# A nanobody against a Microbacterium three-helix bundle

A tyrosine stands out among the leucines and acidic residues of this helical binding site. The target is a Microbacterium protein containing a three-helix bundle dimerization domain, and the binder is a 125-residue nanobody. Nothing here is measured: every structure and every outcome is a prediction.

Target sequence: MSATNPHDEYEALLYATERLLRRFPDVAEEAILQLIAGEVATFDHAKFRDYVPVLVEGRVRRQLQRTARGTAADTLLAS

Starting nanobody: QVQLVESGGGLVQAGGSLRLACIASGRTFSIFVMAWFRQAPGKEREFVAAIITILGSTYYGESVKGRFTISRDNAKNTVYLQMNRLKPEDTAVYFCAAGNNVSRREILSGGGYFWGQGTQVTVSS

Modelled complex:
């Protein structure tokens, strides 16, 4: 999906947010939103924004996956 | 980097209605929360309403719940505050605020926002 204007970018971010919420149901909504907001800020000066929502989703997903693996490992060690 | 301009304030009789608008410009794609606060003379700034731009979730202060509605246009750079059944105690300067801190605590506290210059609302008896 191409996000060539602000309306399209917001819509793409909405769908990315919904996908992340479904994939990580045990992560608080505001935590996922805060991660997305932080990643969007890293593209603040980008001139070509077509892939910003895709890149943001990928970065947040990988961060959440890494945290989930860390949490599982911590639980095993404690037991 | 974000500029906010409020409009729609004025003088209205008790029981009346007003609609405030706030237009954001600049780096609006980094705005995840838009909110309204108000401040009456001699009082602390009070949270009025907020909307999380991506998901459309809304929050209201207890004194305005059921009377005020926050909404956002399709372009997502303008937020509105529809104020119905206005009371003299609603008299204040109303400030638009925008930011990227989506936690409930930060939304309500007024920390970390860009602020507009405010628009006066006066409700006469």
């Amino acid at each position: 999906m191409s996000a060539t204007n602000p309306h399209d970018e917001y819509e793409a971010l909405l769908y990315a947010t919904e996908r992340l919420l479904r994939r990580f149901p045990d992560v608080a909504e505001e935590a996922i939103l805060q991660l997305i907001a932080g990643e969007v800020a890293t593209f603040d000066h980008a001139k070509f924004r077509d892939y910003v929502p895709v890149l943001v989703e990928g970065r947040v997903r990988r961060q959440l996956q890494r945290t989930a693996r860390g949490t599982a490992a911590d639980t095993l060690l404690a037991s | 980097q974000v500029q906010l301009v409020e409009s729609g304030g004025g003088l209205v009789q008790a029981g009346g209605s007003l609609r405030l608008a706030c237009i954001a410009s600049g780096r609006t794609f980094s705005i995840f929360v838009m909110a309204w606060f108000r401040q009456a003379p001699g009082k602390e700034r009070e949270f009025v309403a907020a909307i999380i731009t991506i998901l459309g979730s809304t929050y209201y202060g207890e004194s305005v719940k059921g009377r005020f509605t926050i909404s956002r246009d399709n372009a997502k750079n303008t937020v509105y505050l529809q104020m119905n059944r206005l009371k003299p105690e609603d008299t204040a300067v109303y400030f638009c605020a925008a930011g990227n801190n989506v936690s409930r605590r930060e939304i309500l506290s007024g920390g970390g926002y860009f602020w507009g210059q405010g628009t006066q609302v006066t409700v006469s008896s």

Residues are numbered sequentially along each chain, without an antibody numbering scheme. At the start, the binder's CDR1 loop meets target Tyr10 and Asp44, CDR2 rests on Leu13, Leu14, Thr17 and Leu33, and CDR3 reaches Glu30 and Gln34. Each round edits the working design, the best so far, and is compared with it.

## Round 1: Leu55Ile + Val102Phe

Binder Leu55 in CDR2 packs against target Thr17, Glu29 and Leu33. Val102 in CDR3 touches target Leu33 and Gln34, with a backbone hydrogen bond to the latter.

The pair is predicted to be damaging and is dropped. No reliable pose emerges, so crowding by the phenyl ring is only one possible explanation.

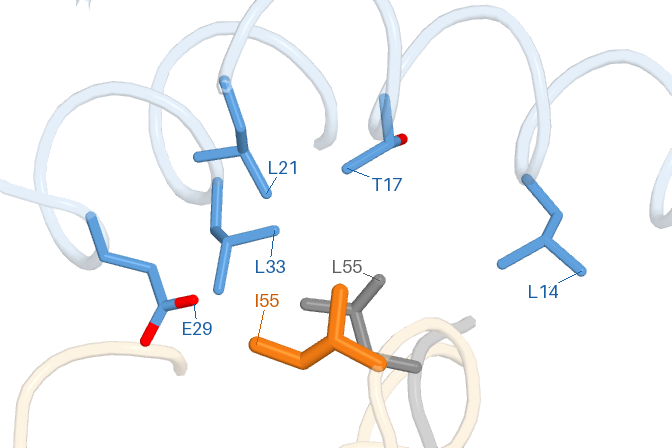
Leu55Ile near target Thr17, Glu29 and Leu33, with the old side chain gray, the new one orange and target residues blue. Each close-up shows one of several predicted models, with close polar atoms joined by dashes; some don't hold up in repeat predictions, and the text doesn't count them.

## Round 2: Ile54Pro + Asn101Tyr

Binder Ile54 in CDR2 lies against target Tyr10, Leu13, Leu14 and Thr17, while Asn101 in CDR3 only grazes target Gln34.

The calculation disfavors this variant and cannot place it confidently. Proline may distort CDR2, though the tyrosine could also be responsible.

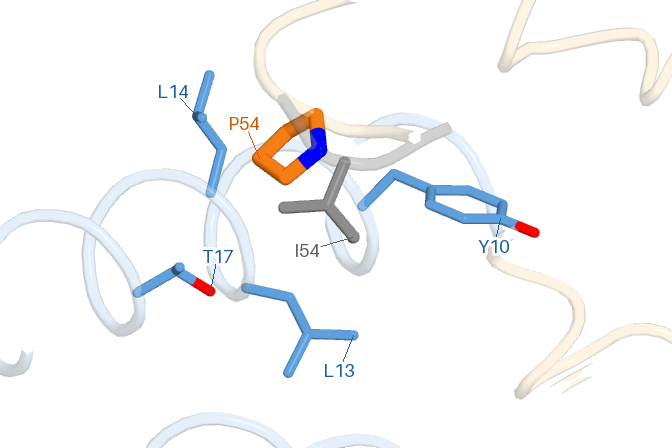
Ile54Pro, overlaid on the earlier pose, with target Tyr10, Leu13, Leu14 and Thr17.

## Round 3: Thr53Phe + Leu55Phe

In CDR2, Thr53 just brushes target Tyr10, and Leu55 covers target Thr17, Glu29 and Leu33.

These edits are predicted to be damaging, and the binding geometry is uncertain. Two new aromatic rings may be more than this short loop can accommodate.

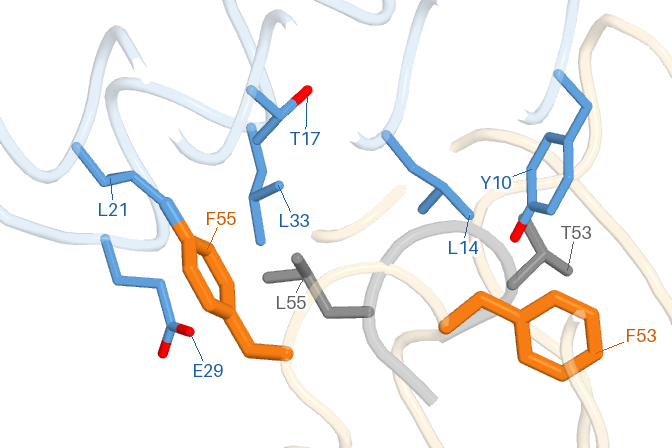
Thr53Phe and Leu55Phe beside target Tyr10, Thr17, Glu29 and Leu33.

## Round 4: Asn101Arg + Ser103Tyr

Both CDR3 residues sit at the fringe of the interface, Asn101 near target Gln34 and Ser103 near target Glu30 and Gln34.

The calculation favors the pair, and both edits enter the working design. Arg101 remains peripheral, but Tyr103 now packs against target Glu30 and Gln34. Its ring plausibly covers their methylene groups better than serine can, although neither edit is tested alone.

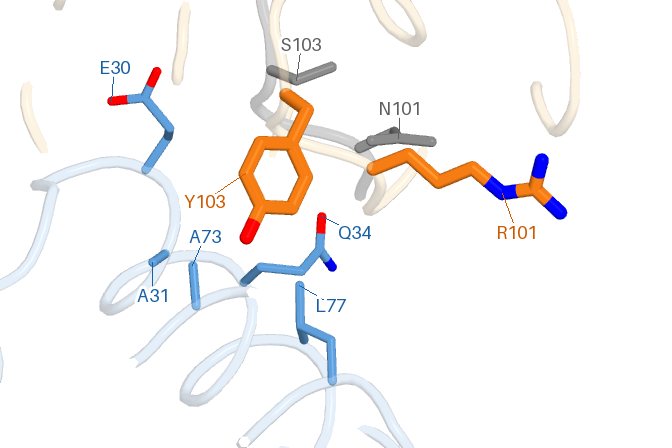
Asn101Arg and Ser103Tyr with target Glu30, Ala31, Gln34 and Leu77.

## Round 5: Arg27Lys + Asn100Thr

Arg27 in CDR1 forms a salt bridge with target Asp44 and a hydrogen bond with target His45. The backbone of Asn100 in CDR3 hydrogen-bonds to target Gln34.

This combination is predicted to be very damaging. With no dependable pose, contacts cannot show which edit is responsible; threonine's branching might alter the CDR3 backbone.

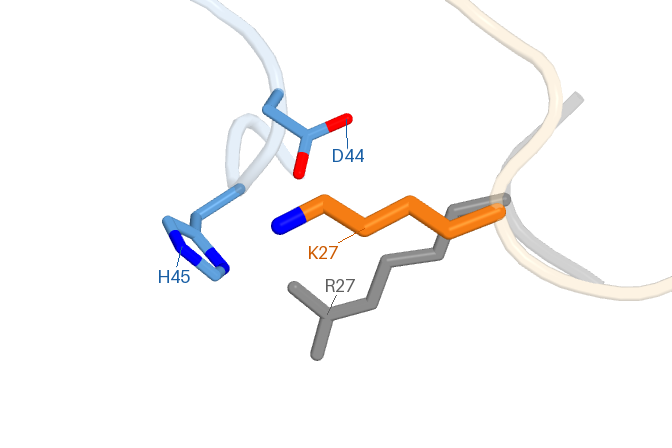
Arg27Lys, overlaid on the earlier pose, with target Asp44 and His45.

## Round 6: Leu55Ile + Tyr103Val

Binder Leu55 touches target Thr17, Glu29 and Leu33, and binder Tyr103 lies on target Glu30 and Gln34.

The variant is strongly disfavored by the calculation. Ile55 keeps target Glu29 and Leu33 but loses Thr17, and Val103 hardly reaches its two partners. Thinner packing in both loops probably accounts for the result.

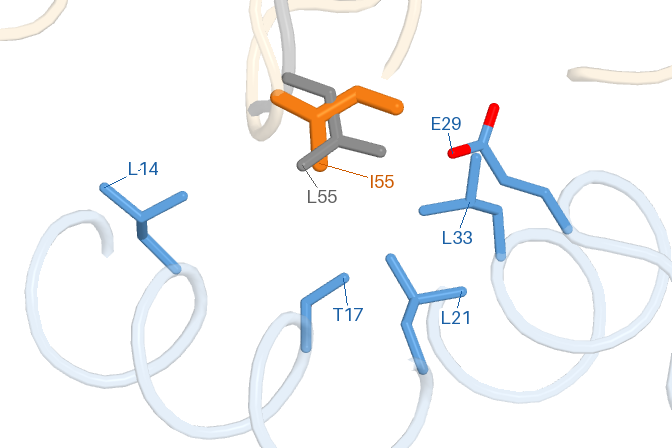
Leu55Ile among target Leu14, Thr17, Glu29 and Leu33.

## Round 7: Arg27Leu + Asn100Trp

Binder Arg27 bonds to target Asp44 and His45, and the Asn100 backbone to target Gln34.

The predicted damage is large. Leu27 makes only glancing contact with its former partners, while Trp100 keeps the backbone bond and adds packing on target Gln34. A greasy residue beside an aspartate, or the bulk of tryptophan, may outweigh that addition.

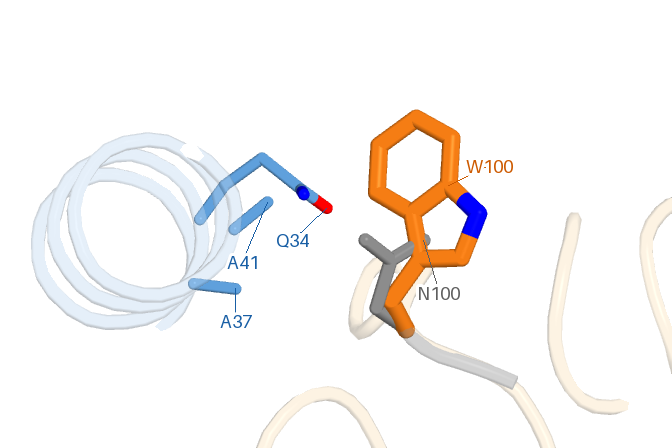
Asn100Trp beside target Gln34, Ala37 and Ala41.

## Round 8: Phe29Trp + Ser30Asn

In the working design's CDR1, Phe29 packs against target Pro6, Glu9 and Arg49, and Ser30 hydrogen-bonds to target Asp44.

Together the edits are predicted to be advantageous, and both are carried forward. Trp29 gives up target Pro6 and Glu9, stays on Arg49 and gains a hydrogen bond to Asp44, which Asn30 also bonds. Tryptophan's ring NH, absent from phenylalanine, likely suits a spot beside a carboxylate, but the two contributions are not separated.

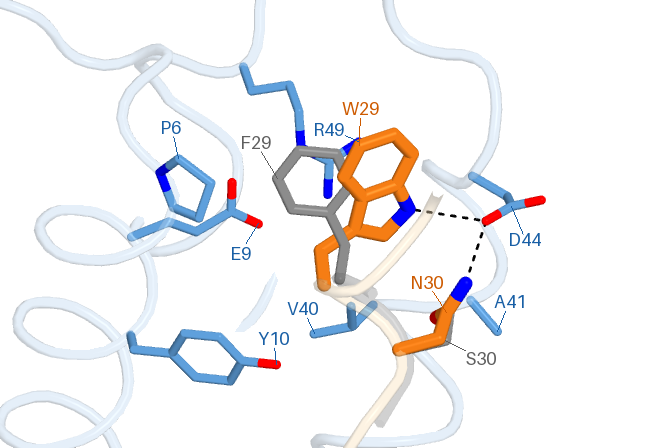
Phe29Trp and Ser30Asn with target Pro6, Glu9, Asp44 and Arg49.

## Round 9: Arg27Leu + Tyr103Arg

Binder Arg27 now engages target Asp44 through a salt bridge and a hydrogen bond to its backbone. Binder Tyr103 spans target Glu30, Ala31 and Gln34.

The calculation strongly disfavors the pair and finds no convincing pose. Arginine might complement the target glutamate in charge yet replace a flat ring poorly, and Leu27 may share the blame.

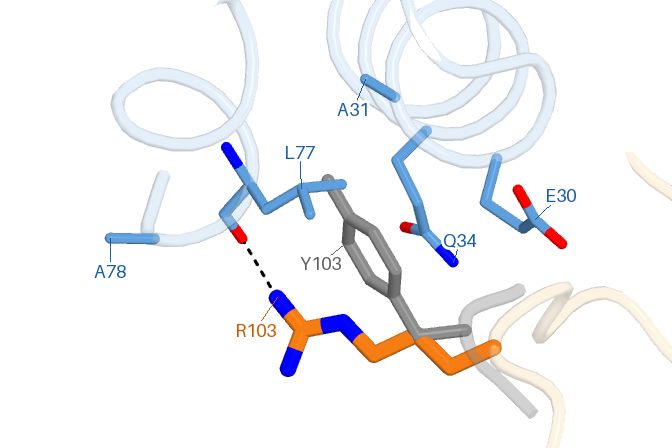
Tyr103Arg near target Glu30, Ala31, Gln34 and Leu77.

## Round 10: Ile54Leu + Arg101Ser

Binder Ile54 sits among target Tyr10, Leu14, Thr17 and Leu33, whereas Arg101 scarcely meets target Gln34.

The change is predicted to be highly damaging, with the pose left unresolved. Isoleucine's exact shape may matter, or arginine's charge may help near this acidic target.

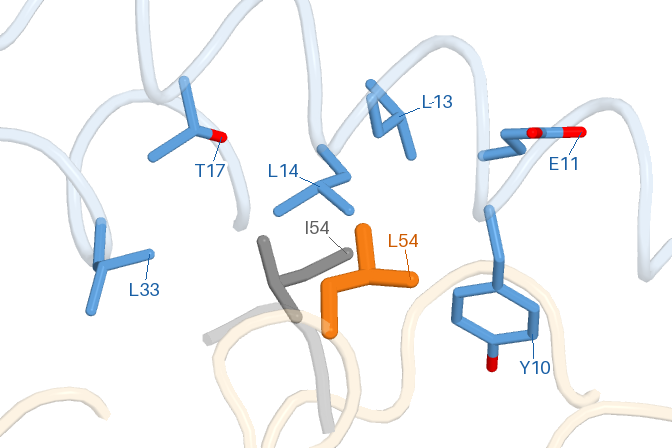
Ile54Leu, overlaid on the earlier pose, with target Tyr10, Leu14, Thr17 and Leu33.

## Round 11: Arg104Asn

Arg104 in CDR3 makes only marginal contact with target Glu30 at this stage.

This single edit is heavily disfavored, and the complex cannot be modelled with confidence. So light a contact does not explain the result. Longer-range attraction to the glutamate, or support for the loop's shape, could be involved.

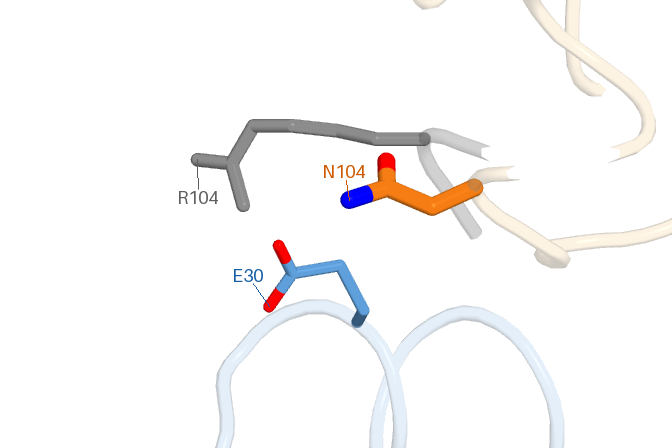
Arg104Asn, overlaid on the earlier pose, with target Glu30.

## Round 12: Trp29Ser + Tyr103Val

Binder Trp29 hydrogen-bonds to target Asp44 and rests on Arg49. Binder Tyr103 covers target Glu30, Ala31 and Gln34.

The calculation comes out strongly against this variant. Ser29 only skims the target, Val103 packs on target Glu30 alone, and binder Val102 loses that glutamate. Framework Arg72 gains packing and a hydrogen bond with target Tyr10, apparently too little to replace two aromatic rings.

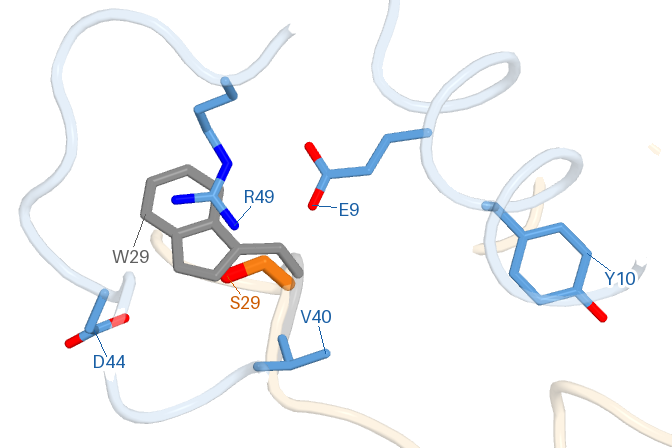
Trp29Ser with target Glu9, Val40, Asp44 and Arg49.

## Round 13: Thr28Ser + Tyr103Leu

Thr28 in CDR1 hydrogen-bonds through its backbone to target Tyr10, and binder Tyr103 touches target Glu30, Ala31 and Gln34.

These edits are predicted to be very damaging. Ser28 preserves the bond, but Leu103 retains only target Glu30. Binder Trp29 trades its bond to target Asp44 for packing on Asn5, Pro6 and Glu9. Binder Ile54 loses target Tyr10, and binder Val102 loses target Glu30. Either edit could be unsettling the wider fit.

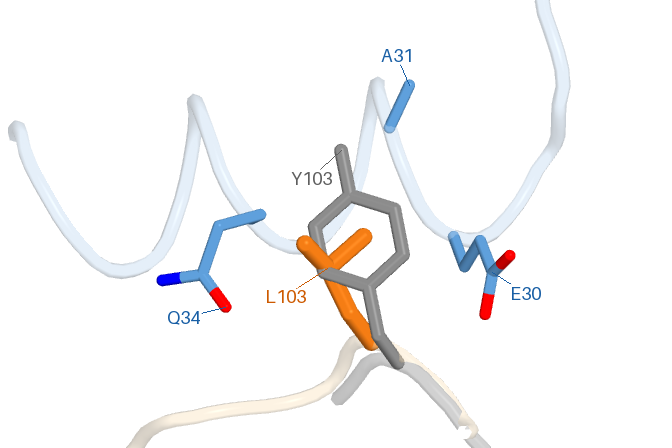
Tyr103Leu against target Glu30, Ala31 and Gln34.

## Round 14: Arg27Lys

Binder Arg27 holds target Asp44 by a salt bridge and a hydrogen bond to its backbone.

Lysine is predicted to be advantageous and joins the working design. It makes little contact with target Asp44, and binder Tyr103 loses target Ala31, so the contacts do not explain the gain. The salt bridge appears dispensable here, perhaps because binder Trp29 and Asn30 already serve the aspartate. This casts suspicion on Asn100Thr in round 5, although CDR1 differs between those rounds.

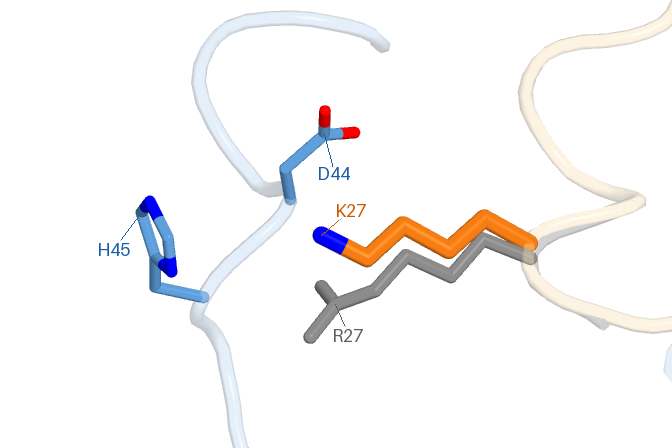
Arg27Lys beside target Asp44 and His45.

## Round 15: Asn30Asp

Asn30 in CDR1 hydrogen-bonds to target Asp44.

The calculation sharply disfavors the edit and yields no trustworthy pose. Aspartate is nearly the same size but replaces a hydrogen-bond donor with a negative charge, which probably repels the target carboxylate.

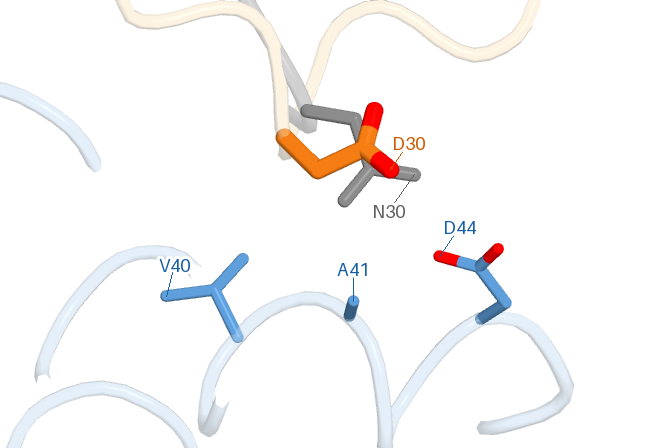
Asn30Asp, overlaid on the earlier pose, with target Val40, Ala41 and Asp44.

## Round 16: Asn30Asp + Phe32Leu

Binder Asn30 bonds to target Asp44, and nearby Phe32 lies on the nonpolar target residues Ile36, Ala37 and Val40.

Heavy damage is predicted, again without a secure pose. Asn30Asp is strongly disfavored by itself, so this round says little about leucine at binder position 32.

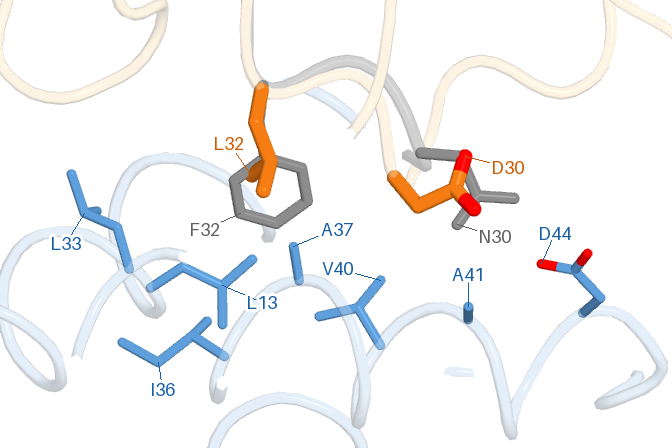
Asn30Asp and Phe32Leu, overlaid on the earlier pose, with target Ile36, Ala37, Val40 and Asp44.

## Round 17: Ile54Trp

Binder Ile54 packs against target Tyr10, Leu13, Leu14 and Thr17.

Tryptophan is strongly disfavored by the calculation. Locally it looks well placed, touching target Tyr10, Leu13, Leu14 and Leu33 and hydrogen-bonding to Thr17. Binder Trp29 also gains target Pro6, and binder Tyr103 regains target Ala31. However, Trp29 loses both its bond and its packing with target Asp44, and binder Phe32 loses target Ile36. The larger ring seems to fit at the expense of CDR1.

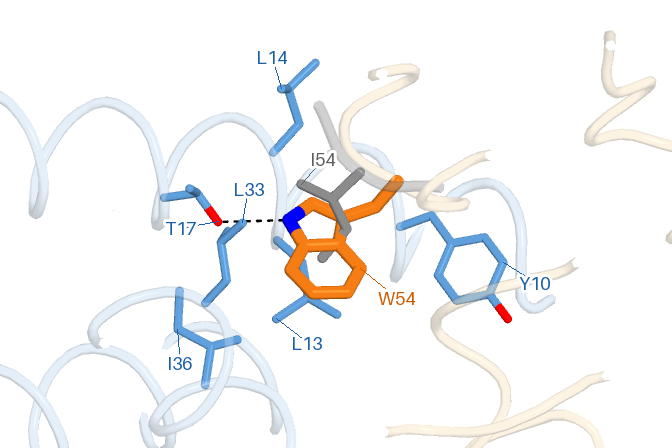
Ile54Trp among target Tyr10, Leu13, Leu14, Thr17 and Leu33.

## Round 18: Ile54Tyr + Val102Tyr

Binder Ile54 contacts target Tyr10, Leu13, Leu14 and Thr17. Binder Val102 packs on target Glu30, Leu33 and Gln34, with its backbone bonded to Gln34.

The pair is predicted to be severely damaging, and its placement is uncertain. Both positions are already closely packed, so either ring may be too large.

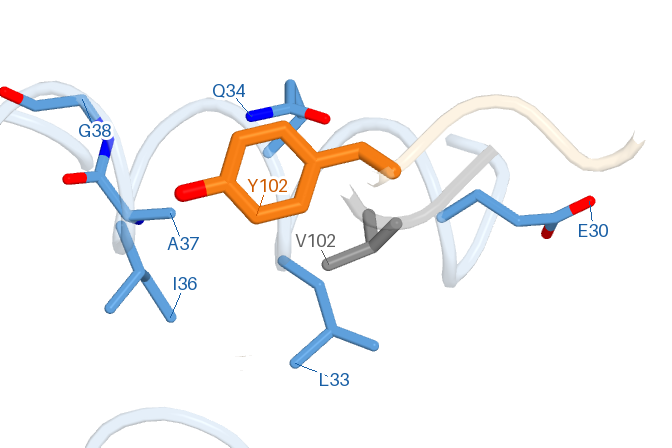
Val102Tyr, overlaid on the earlier pose, with target Glu30, Leu33, Gln34 and Ala37.

## The resulting design

The best design overall comes from round 14 and carries Arg27Lys + Phe29Trp + Ser30Asn + Asn101Arg + Ser103Tyr. The calculation strongly favors it over the start and models its interface with confidence.

Final nanobody: QVQLVESGGGLVQAGGSLRLACIASGKTWNIFVMAWFRQAPGKEREFVAAIITILGSTYYGESVKGRFTISRDNAKNTVYLQMNRLKPEDTAVYFCAAGNRVYRREILSGGGYFWGQGTQVTVSS

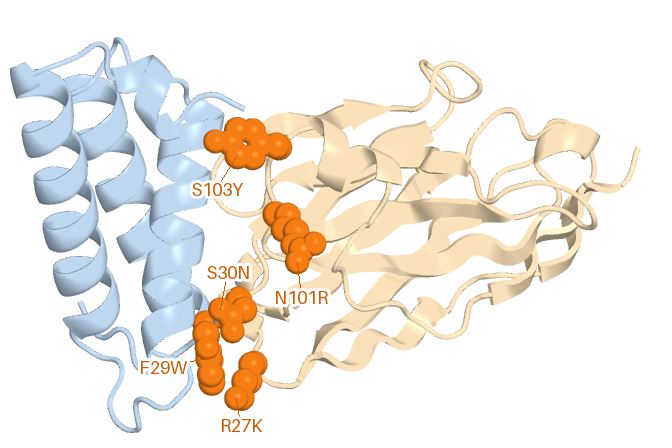
The whole final complex, with the target pale blue, the binder pale orange and side chains that differ from the start as orange spheres.

## What this target wants from a binder

The predictions favor a hydrophobic core of the original shapes. Binder Ile54 covers target Tyr10, Leu13, Leu14 and Thr17, with Ile52 and Leu55 on target Leu33 and binder Phe32 on target Ile36, Ala37 and Val40. The backbones of binder Thr28 and Ile31 hydrogen-bond to target Tyr10, and those of Asn100 and Val102 to target Gln34.

Around target Asp44, the predictions favor hydrogen-bond donors: binder Trp29, which also packs on target Val40 and Arg49, and Asn30. Alongside these, lysine is preferred to arginine at binder position 27. In CDR3, the favored design has Tyr103 lying on target Glu30 and Gln34 and bonding to the target Leu77 backbone, flanked by Arg101 and Arg104.

Single edits argue against a negative charge at binder position 30, tryptophan's bulk at 54 and asparagine in place of Arg104. Paired edits, less conclusively, argue against replacing binder Leu55, Asn100 or Tyr103, enlarging Val102 or shrinking Trp29.